Biochemist: A tyrosine is the lone aromatic residue at this site on LolB, the outer-membrane lipoprotein of Shewanella amazonensis. Our binder is a nanobody, numbered sequentially along its chain rather than by an antibody scheme.

The target sequence is: CSVTPKVALQPVSVENASDAKAWELKGKLLIRTNGDKVSANLFWLNTPDNAELRLTSMLGTTVLLLTQNRDGATLEVDGKRYSDLSPQRLLDGLSGFTLPIDALPFWITGQPMAGDEVEFDTLNRPKTIISADGEWTINISSWQTQSGAPVPRMLELTHASAVIKLQTNEWQALANATGSKGAR

The starting nanobody is: QVQLQESGGGLVQAGGSLRLSCTTSGFPSDVNRVSWFRQAPGEEREFVGRITRIFGLRRYADSVKGRFTISRDNAKNTFYLQMNSLKTEDTAVYYCAARVPFERTDYWGQGTQVTVSS

Backbone model:
């Protein structure tokens, strides 16, 4: 039998979050509505070909698992599995409001999307991002260095229906391992 | 076939309590949220509250927050609206509405009358 080598993602350093083609994030999420307040632990792996977003309760139980590849998305919640070509449709159908899933990976690393309005702090880093459609305001209250790059430590996403606060504990840039021939 | 049935309405004095039930059956997939609405005669339908599948997050209209509580019993496919400290302005027909994934409109029940007397 031959074994095909599997290229695994490896930790790397980057100068800016926008330089990472793949990354993982660990943090804490607080969702507040005017009737409830829920905390969860967040794990998010994002690569060019796929993504995995996992929310776990304070008791350690997986409450939500969203996976995506080029063929579509799957959402698992309460022991039920839902599939669609669009992760946006899955989240919209279950959250009761529209989360812009394509923008979140950028906003949580402090990157505005095309058409967003941006206010900068005194170190020329985004402080406030307003989505192009005006529906979301992202406030970044503190910054840190992770994988060599500045990334937000604390941010809030505000929408008419909910406020989502994210504390990013770890952000790790990832890249395919490259073999070096002939260590000398 | 999809069915939503509200029950538990009736006449109650101000300051009293009622619990409404919304029983769901026949849905093609699990319900991803249930909302309660109410409509008084001559008025537009008003949002009362909602519970979602993700985390069981609940949201209420300001007029009922602190007095009304939504809950669910997954084993019985039933959602509840517990209404406490009722006021005469809570008098209305109460509707539950359910939504399933991939749909932008709700399925509606027939409604149950709640009357709060002074």
């Amino acid at each position: 039998c031959s074994v095909t080598p599997k290229v695994a993602l490896q930790p790397v350093s980057v100068e800016n979050a926008s330089d990472a083609k793949a990354w993982e994030l660990k943090g804490k999420l607080l969702i507040r509505t005017n009737g409830d307040k829920v905390s969860a632990n967040l794990f998010w792996l994002n690569t060019p070909d796929n993504a995995e977003l996992r929310l776990t309760s304070m008791l350690g139980t997986t409450v939500l698992l969203l996976t995506q590849n080029r063929d579509g998305a799957t959402l698992e919640v309460d022991g039920k599995r839902y599939s669609d070509l669009s992760p946006q449709r899955l989240l919209d159908g279950l959250s009761g409001f529209t989360l812009p899933i394509d923008a979140l990976p950028f906003w949580i690393t402090g990157q505005p999307m095309a058409g967003d309005e941006v206010e900068f702090d005194t170190l020329n880093r985004p402080k406030t991002i307003i989505s192009a459609d005006g529906e979301w305001t992202i406030n970044i209250s503190s910054w840190q260095t992770q994988s060599g790059a500045p990334v937000p430590r604390m941010l809030e996403l505000t929408h008419a229906s909910a406020v989502i606060k994210l504390q990013t504990n770890e952000w790790q840039a990832l890249a395919n391992a490259t073999g070096s021939k002939g260590a000398r | 076939q999809v069915q939503l049935q509200e029950s538990g309405g009736g006449l109650v004095q101000a300051g009293g309590s009622l619990r409404l039930s919304c029983t769901t059956s026949g849905f093609p997939s699990d319900v991803n949220r249930v909302s309660w609405f109410r409509q008084a005669p001559g008025e537009e339908r008003e949002f009362v509250g909602r519970i979602t599948r993700i985390f069981g997050l609940r949201r209420y209209a300001d007029s009922v927050k602190g007095r009304f509580t939504i809950s669910r019993d997954n084993a019985k496919n039933t959602f509840y609206l517990q209404m406490n400290s009722l006021k005469t302005e809570d008098t209305a027909v109460y509707y539950c509405a359910a939504r399933v994934p991939f749909e932008r409109t709700d399925y509606w029940g027939q409604g149950t009358q709640v009357t709060v007397s002074s």

Structural biologist: Every structure and outcome here is a computed prediction, with nothing measured. Each step makes one swap in the binder and compares it with the working design, the best so far.

Biochemist: What is the expected outcome of F102N, in CDR3?

Structural biologist: Binding is likely much impaired, so Phe102 stays. Its ring rests against Arg89 and Leu90 on a target helix. With asparagine, no reliable binding pose emerges, perhaps because that nonpolar contact is lost.

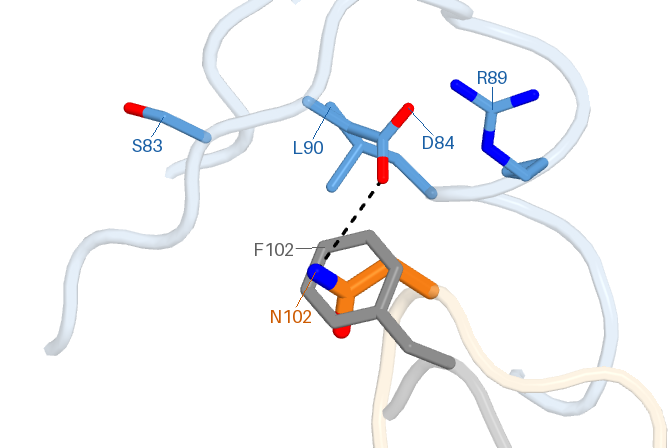
F102N near target Ser83, Asp84, Arg89 and Leu90, with the old side chain gray, the new one orange and target residues blue. Here and below, any dashes link polar atoms that lie close in one sampled model; the text follows the consensus of the predictions, so the two can differ.

Biochemist: In brief, what is the effect of R53D, in CDR2?

Structural biologist: Strongly negative, by prediction. Arg53 forms a salt bridge with target Asp78 and a hydrogen bond with target Tyr82. Aspartate would put like charges together, which may explain why the complex becomes uncertain.

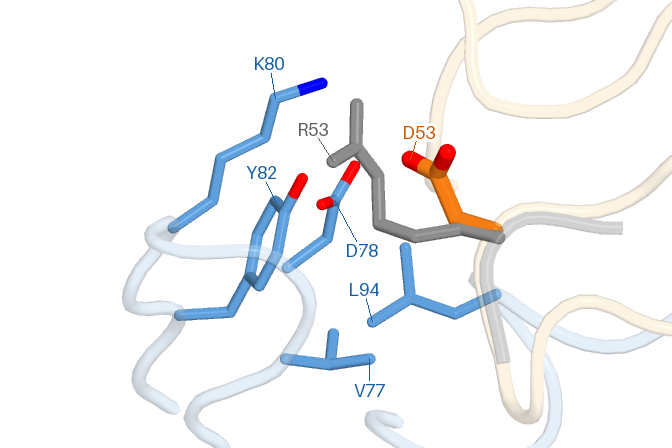
R53D with target Asp78, Lys80 and Tyr82.

Biochemist: Does N32M, in CDR1, favor or disfavor binding?

Structural biologist: It is predicted to disfavor it heavily. Asn32 hydrogen-bonds to the target backbone at Gly93 and leans on the neighboring Leu94. Methionine's side chain cannot donate that bond, and the variant has no dependable placement.

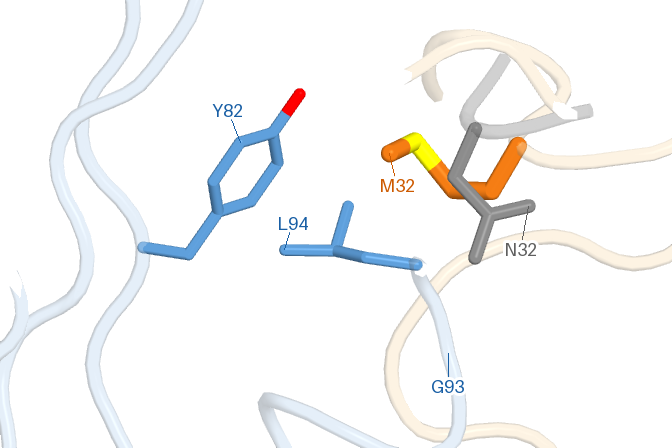
N32M with target Tyr82, Gly93 and Leu94.

Biochemist: Does T52N, in CDR2, bind more tightly?

Structural biologist: No, predicted binding is essentially unchanged, and Thr52 stays. Threonine only grazes target Ser95, and asparagine grazes Ser95 and Gly96, so this position seems peripheral. Elsewhere, target Lys80 trades a salt bridge with binder Asp30 for a hydrogen bond with binder Ser29.

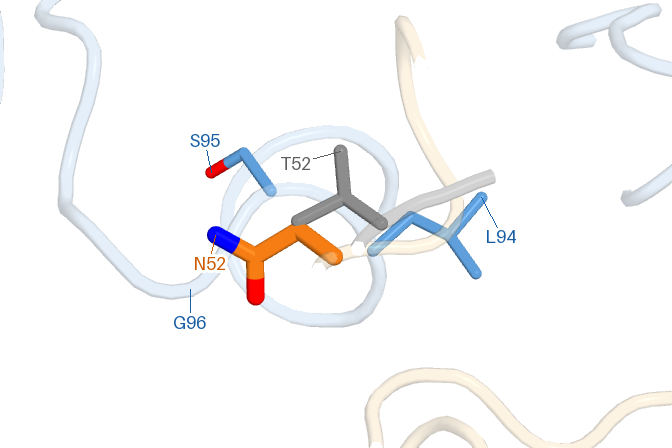
T52N with target Leu94, Ser95 and Gly96.

Biochemist: What should we expect from F55I, also in CDR2?

Structural biologist: Likely weaker binding. Phe55 covers a hydrophobic patch on the target's strands, made of Ile31, Val38, Ala40, Leu55 and Val63. Isoleucine is hydrophobic too, but may be too small or the wrong shape to span it, and its pose is unreliable.

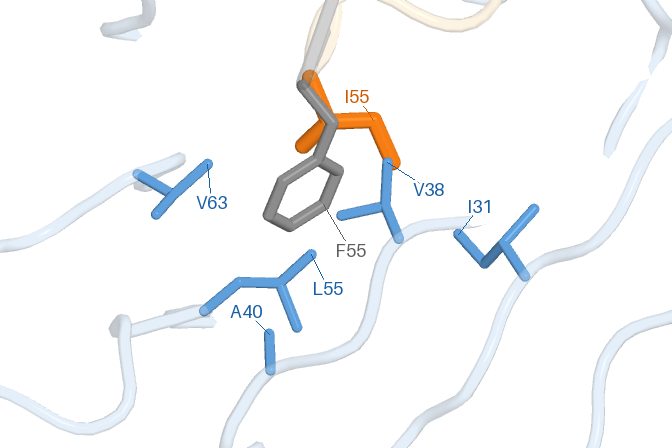
F55I with target Ile31, Val38, Ala40, Leu55 and Val63.

Biochemist: And the effect of R33Y, in CDR1?

Structural biologist: Strongly positive in the prediction, and it enters the working design. Arg33 hardly reaches target Gly96, whereas Tyr33 lies across Gly93, Leu94, Ser95 and Gly96, where the target helix ends. Glycines leave backbone exposed, which plausibly suits a flat ring. Binder Arg99 also comes to rest on target Gly93.

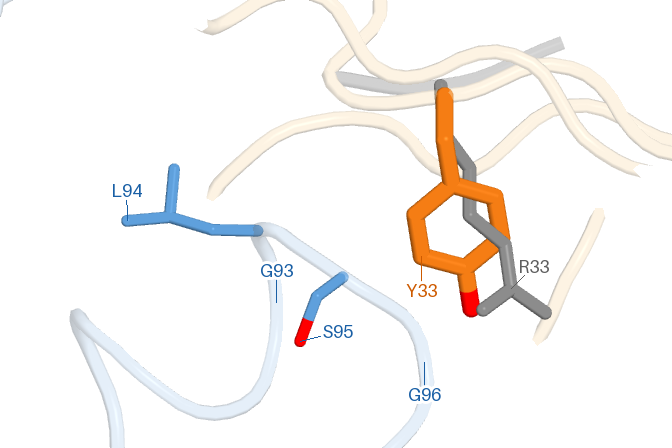
R33Y with target Gly93, Leu94, Ser95 and Gly96.

Biochemist: Does R104D, in CDR3, help or hinder?

Structural biologist: It favors binding in the model and is carried forward. Arg104 holds its positive charge close to target Arg89. Asp104 makes only glancing contact with that arginine, so the benefit probably comes from replacing repulsion with a compatible charge.

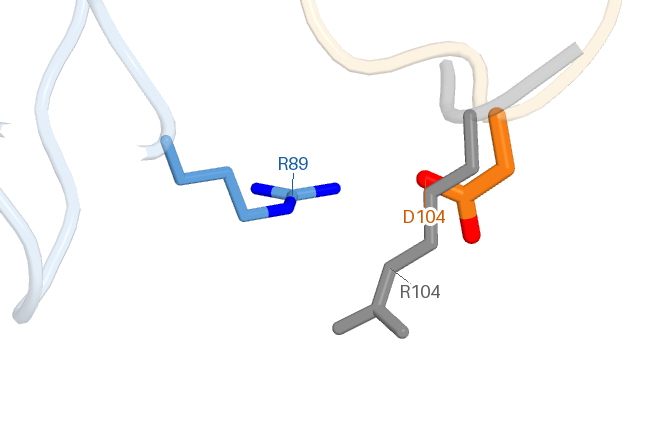
R104D with target Arg89.

Biochemist: Is binding tighter with R58Y, in CDR2?

Structural biologist: No, it is computed to be far weaker. Arg58 uses its backbone to hydrogen-bond with target Thr33, Gly35 and Asp36, and its side chain to form a salt bridge with that aspartate. Tyrosine gives no trustworthy pose. It could in principle keep the backbone bonds, so the missing charge is a likely cause.

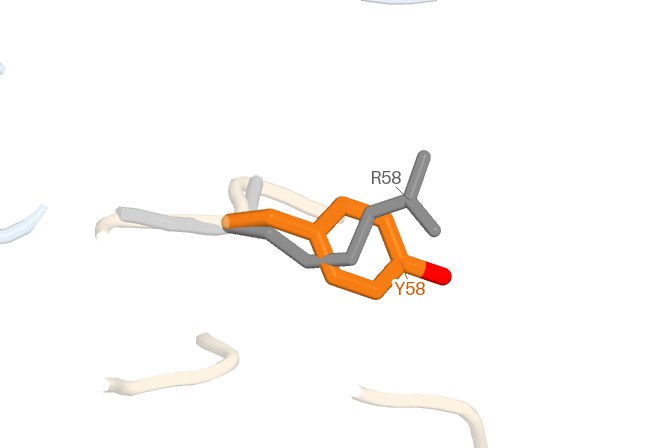
R58Y, with the old binder laid onto the new pose and no target residue near enough to draw.

Biochemist: What is the outlook for N32P, in CDR1?

Structural biologist: Binding is likely impaired. Proline keeps asparagine's packing against target Gly93 and Leu94 but loses the hydrogen bond to Gly93. Next door, binder Tyr33 loses its packing on target Leu94, Ser95 and Gly96, suggesting that Asn32 helps seat the ring.

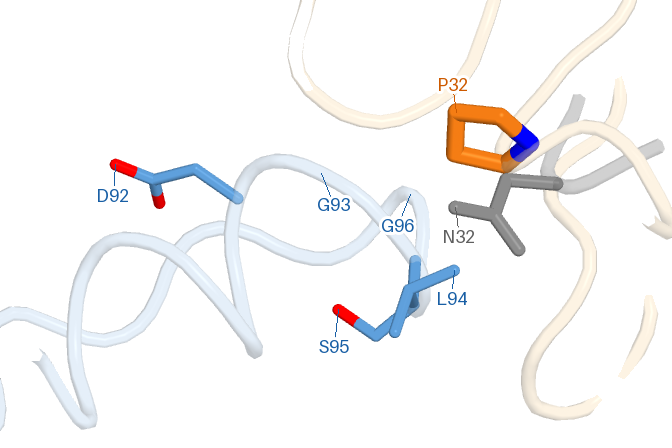
N32P with the target stretch from Asp92 to Gly96.

Biochemist: And N32V?

Structural biologist: Negative, as modelled. Valine sits against target Leu94 and Ser95, but the hydrogen bond is again missing, and binder Tyr33 loses its hold on those same residues. Methionine, proline and valine all lack asparagine's side-chain donor, which may be their shared problem.

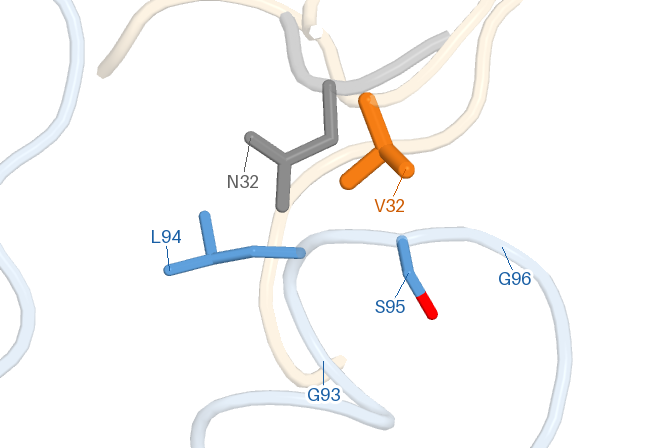
N32V with target Gly93, Leu94, Ser95 and Gly96.

Biochemist: Does G56R, in CDR2, favor binding or disfavor it?

Structural biologist: It is predicted to do neither, so Gly56 stays. Both residues merely brush target Asp36. Some contacts rearrange elsewhere, but the added positive charge finds no salt bridge.

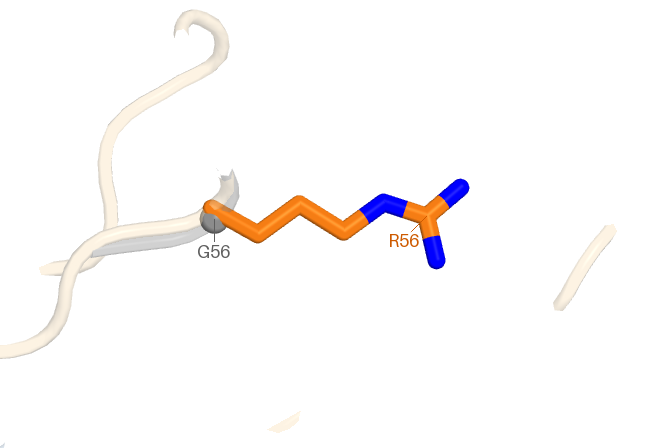
G56R, with no target residue near enough to draw.

Biochemist: Does the reversal Y33R bind more tightly than the working design?

Structural biologist: No, expected binding is much weaker. The ring's packing on target Leu94, Ser95 and Gly96 gives way to a faint touch on Gly96. Tyrosine's advantage thus holds with binder Asp104 in place.

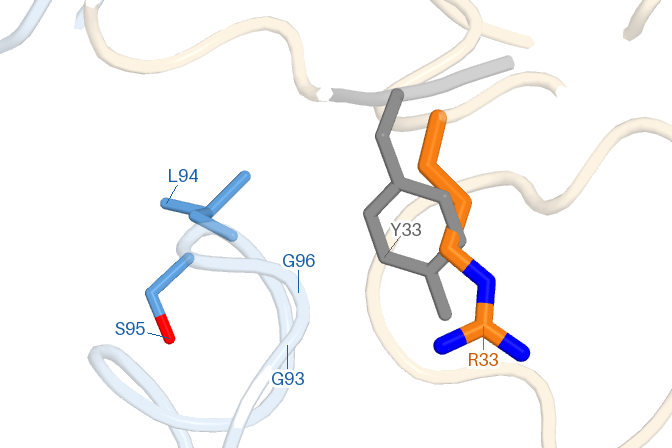
Y33R with target Gly93, Leu94, Ser95 and Gly96.

Biochemist: What outcome is expected for Y33T?

Structural biologist: Likely a large loss of binding. Threonine packs only against target Ser95, and seems too short to cover the helix end. Binder Arg50 also loses a hydrogen bond to that serine's backbone.

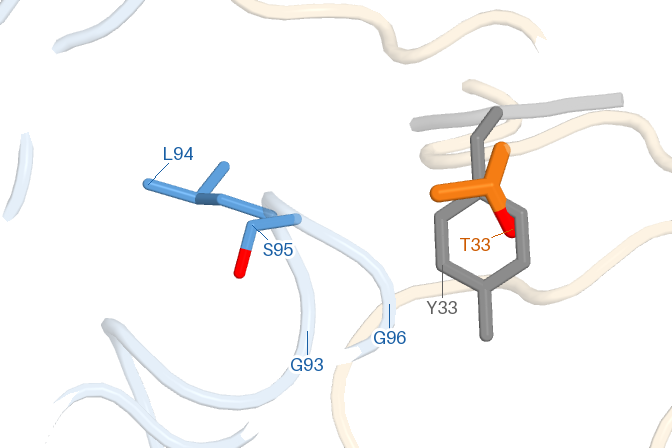
Y33T with target Gly93, Leu94, Ser95 and Gly96.

Biochemist: What is the effect of Y33L?

Structural biologist: The prediction is strongly negative, with no pose firm enough to read contacts from. Taken with arginine and threonine, leucine suggests that length, a hydroxyl or hydrophobicity alone cannot replace tyrosine's broad face.

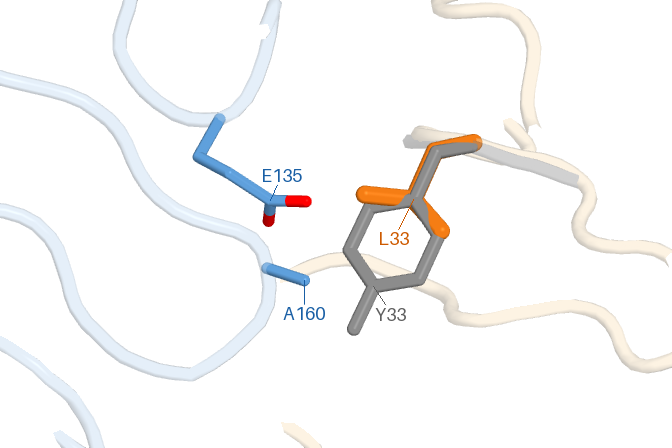
Y33L, with the old binder laid onto the new pose and target Glu135 and Ala160 drawn.

Biochemist: Which way does R99Q, in CDR3, push binding?

Structural biologist: It sharply disfavors it in the model, and Arg99 stays. In the working design that arginine only skims target Gly93, yet glutamine leaves the binder's placement in doubt. The contacts don't explain so large an effect.

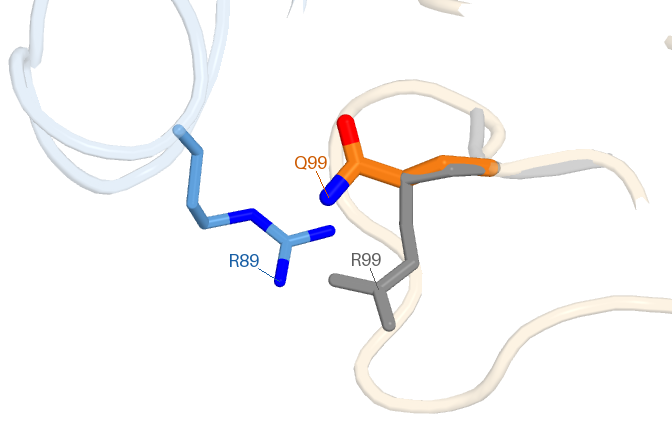
R99Q, with the old binder laid onto the new pose and target Arg89 drawn.

Biochemist: Does F102N bind more tightly when made on the present working design?

Structural biologist: Yes, it is predicted to, and the swap is kept. Phe102 now lies against target Tyr82, Asp84 and Leu90, a different setting from the first step. Asn102 exchanges that packing for a hydrogen bond to the backbone of target Ser83, while binder Arg53 gains packing on target Tyr82.

The same swap fares far worse on the starting design, which lacks Tyr33 and Asp104. Those changes may position CDR3 so that asparagine can reach a partner, but no step separates their roles in this.

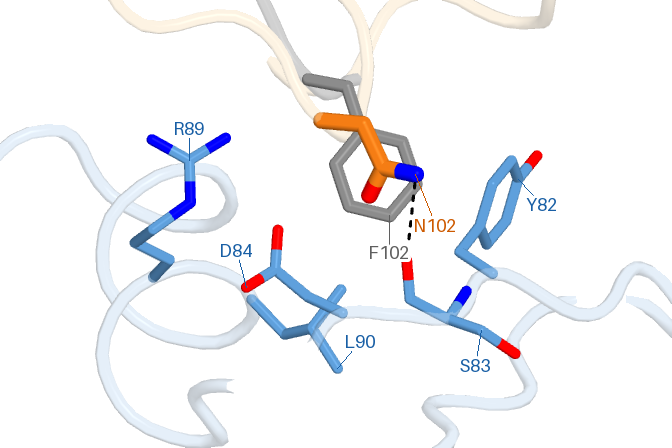
F102N with target Tyr82, Ser83, Asp84, Arg89 and Leu90.

Biochemist: Which design comes out best overall?

Structural biologist: The one carrying R33Y, R104D and F102N. It is predicted to bind far better than the start, with a confidently modelled interface in which binder Asp104 now forms a salt bridge with target Arg89.

Its sequence is: QVQLQESGGGLVQAGGSLRLSCTTSGFPSDVNYVSWFRQAPGEEREFVGRITRIFGLRRYADSVKGRFTISRDNAKNTFYLQMNSLKTEDTAVYYCAARVPNEDTDYWGQGTQVTVSS

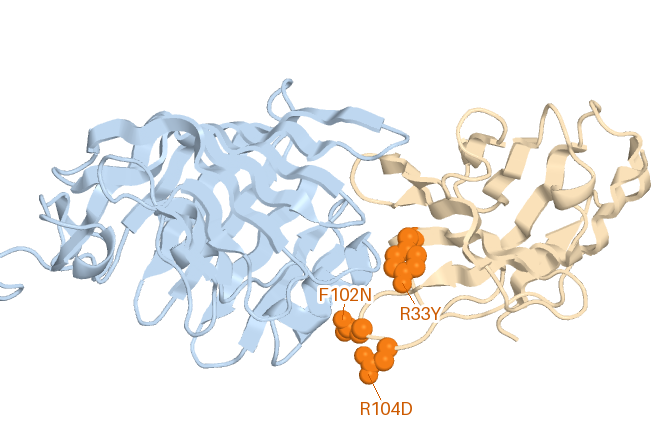
The whole final complex, with the target pale blue, the binder pale orange and the side chains changed by R33Y, F102N and R104D as orange spheres.

Biochemist: So what does this target want from a binder?

Structural biologist: The predictions favor aromatic rings at binder positions 33 and 55: tyrosine over the target's helix end and phenylalanine on its hydrophobic strand patch. They favor matched charges, with binder Arg53, Arg58 and Asp104 facing target Asp78, Asp36 and Arg89, respectively. They also favor asparagines that bond to the target backbone, at binder position 32 and, once Tyr33 and Asp104 are present, at 102.

In the binder, they argue against nonpolar replacements at 32, losing the ring at 33 or 55, and a positive charge at 104. They also discourage giving up the arginines at 53, 58 and 99, even though Arg99 makes little contact. The swaps tried at the fringe, at 52 and 56, make little predicted difference.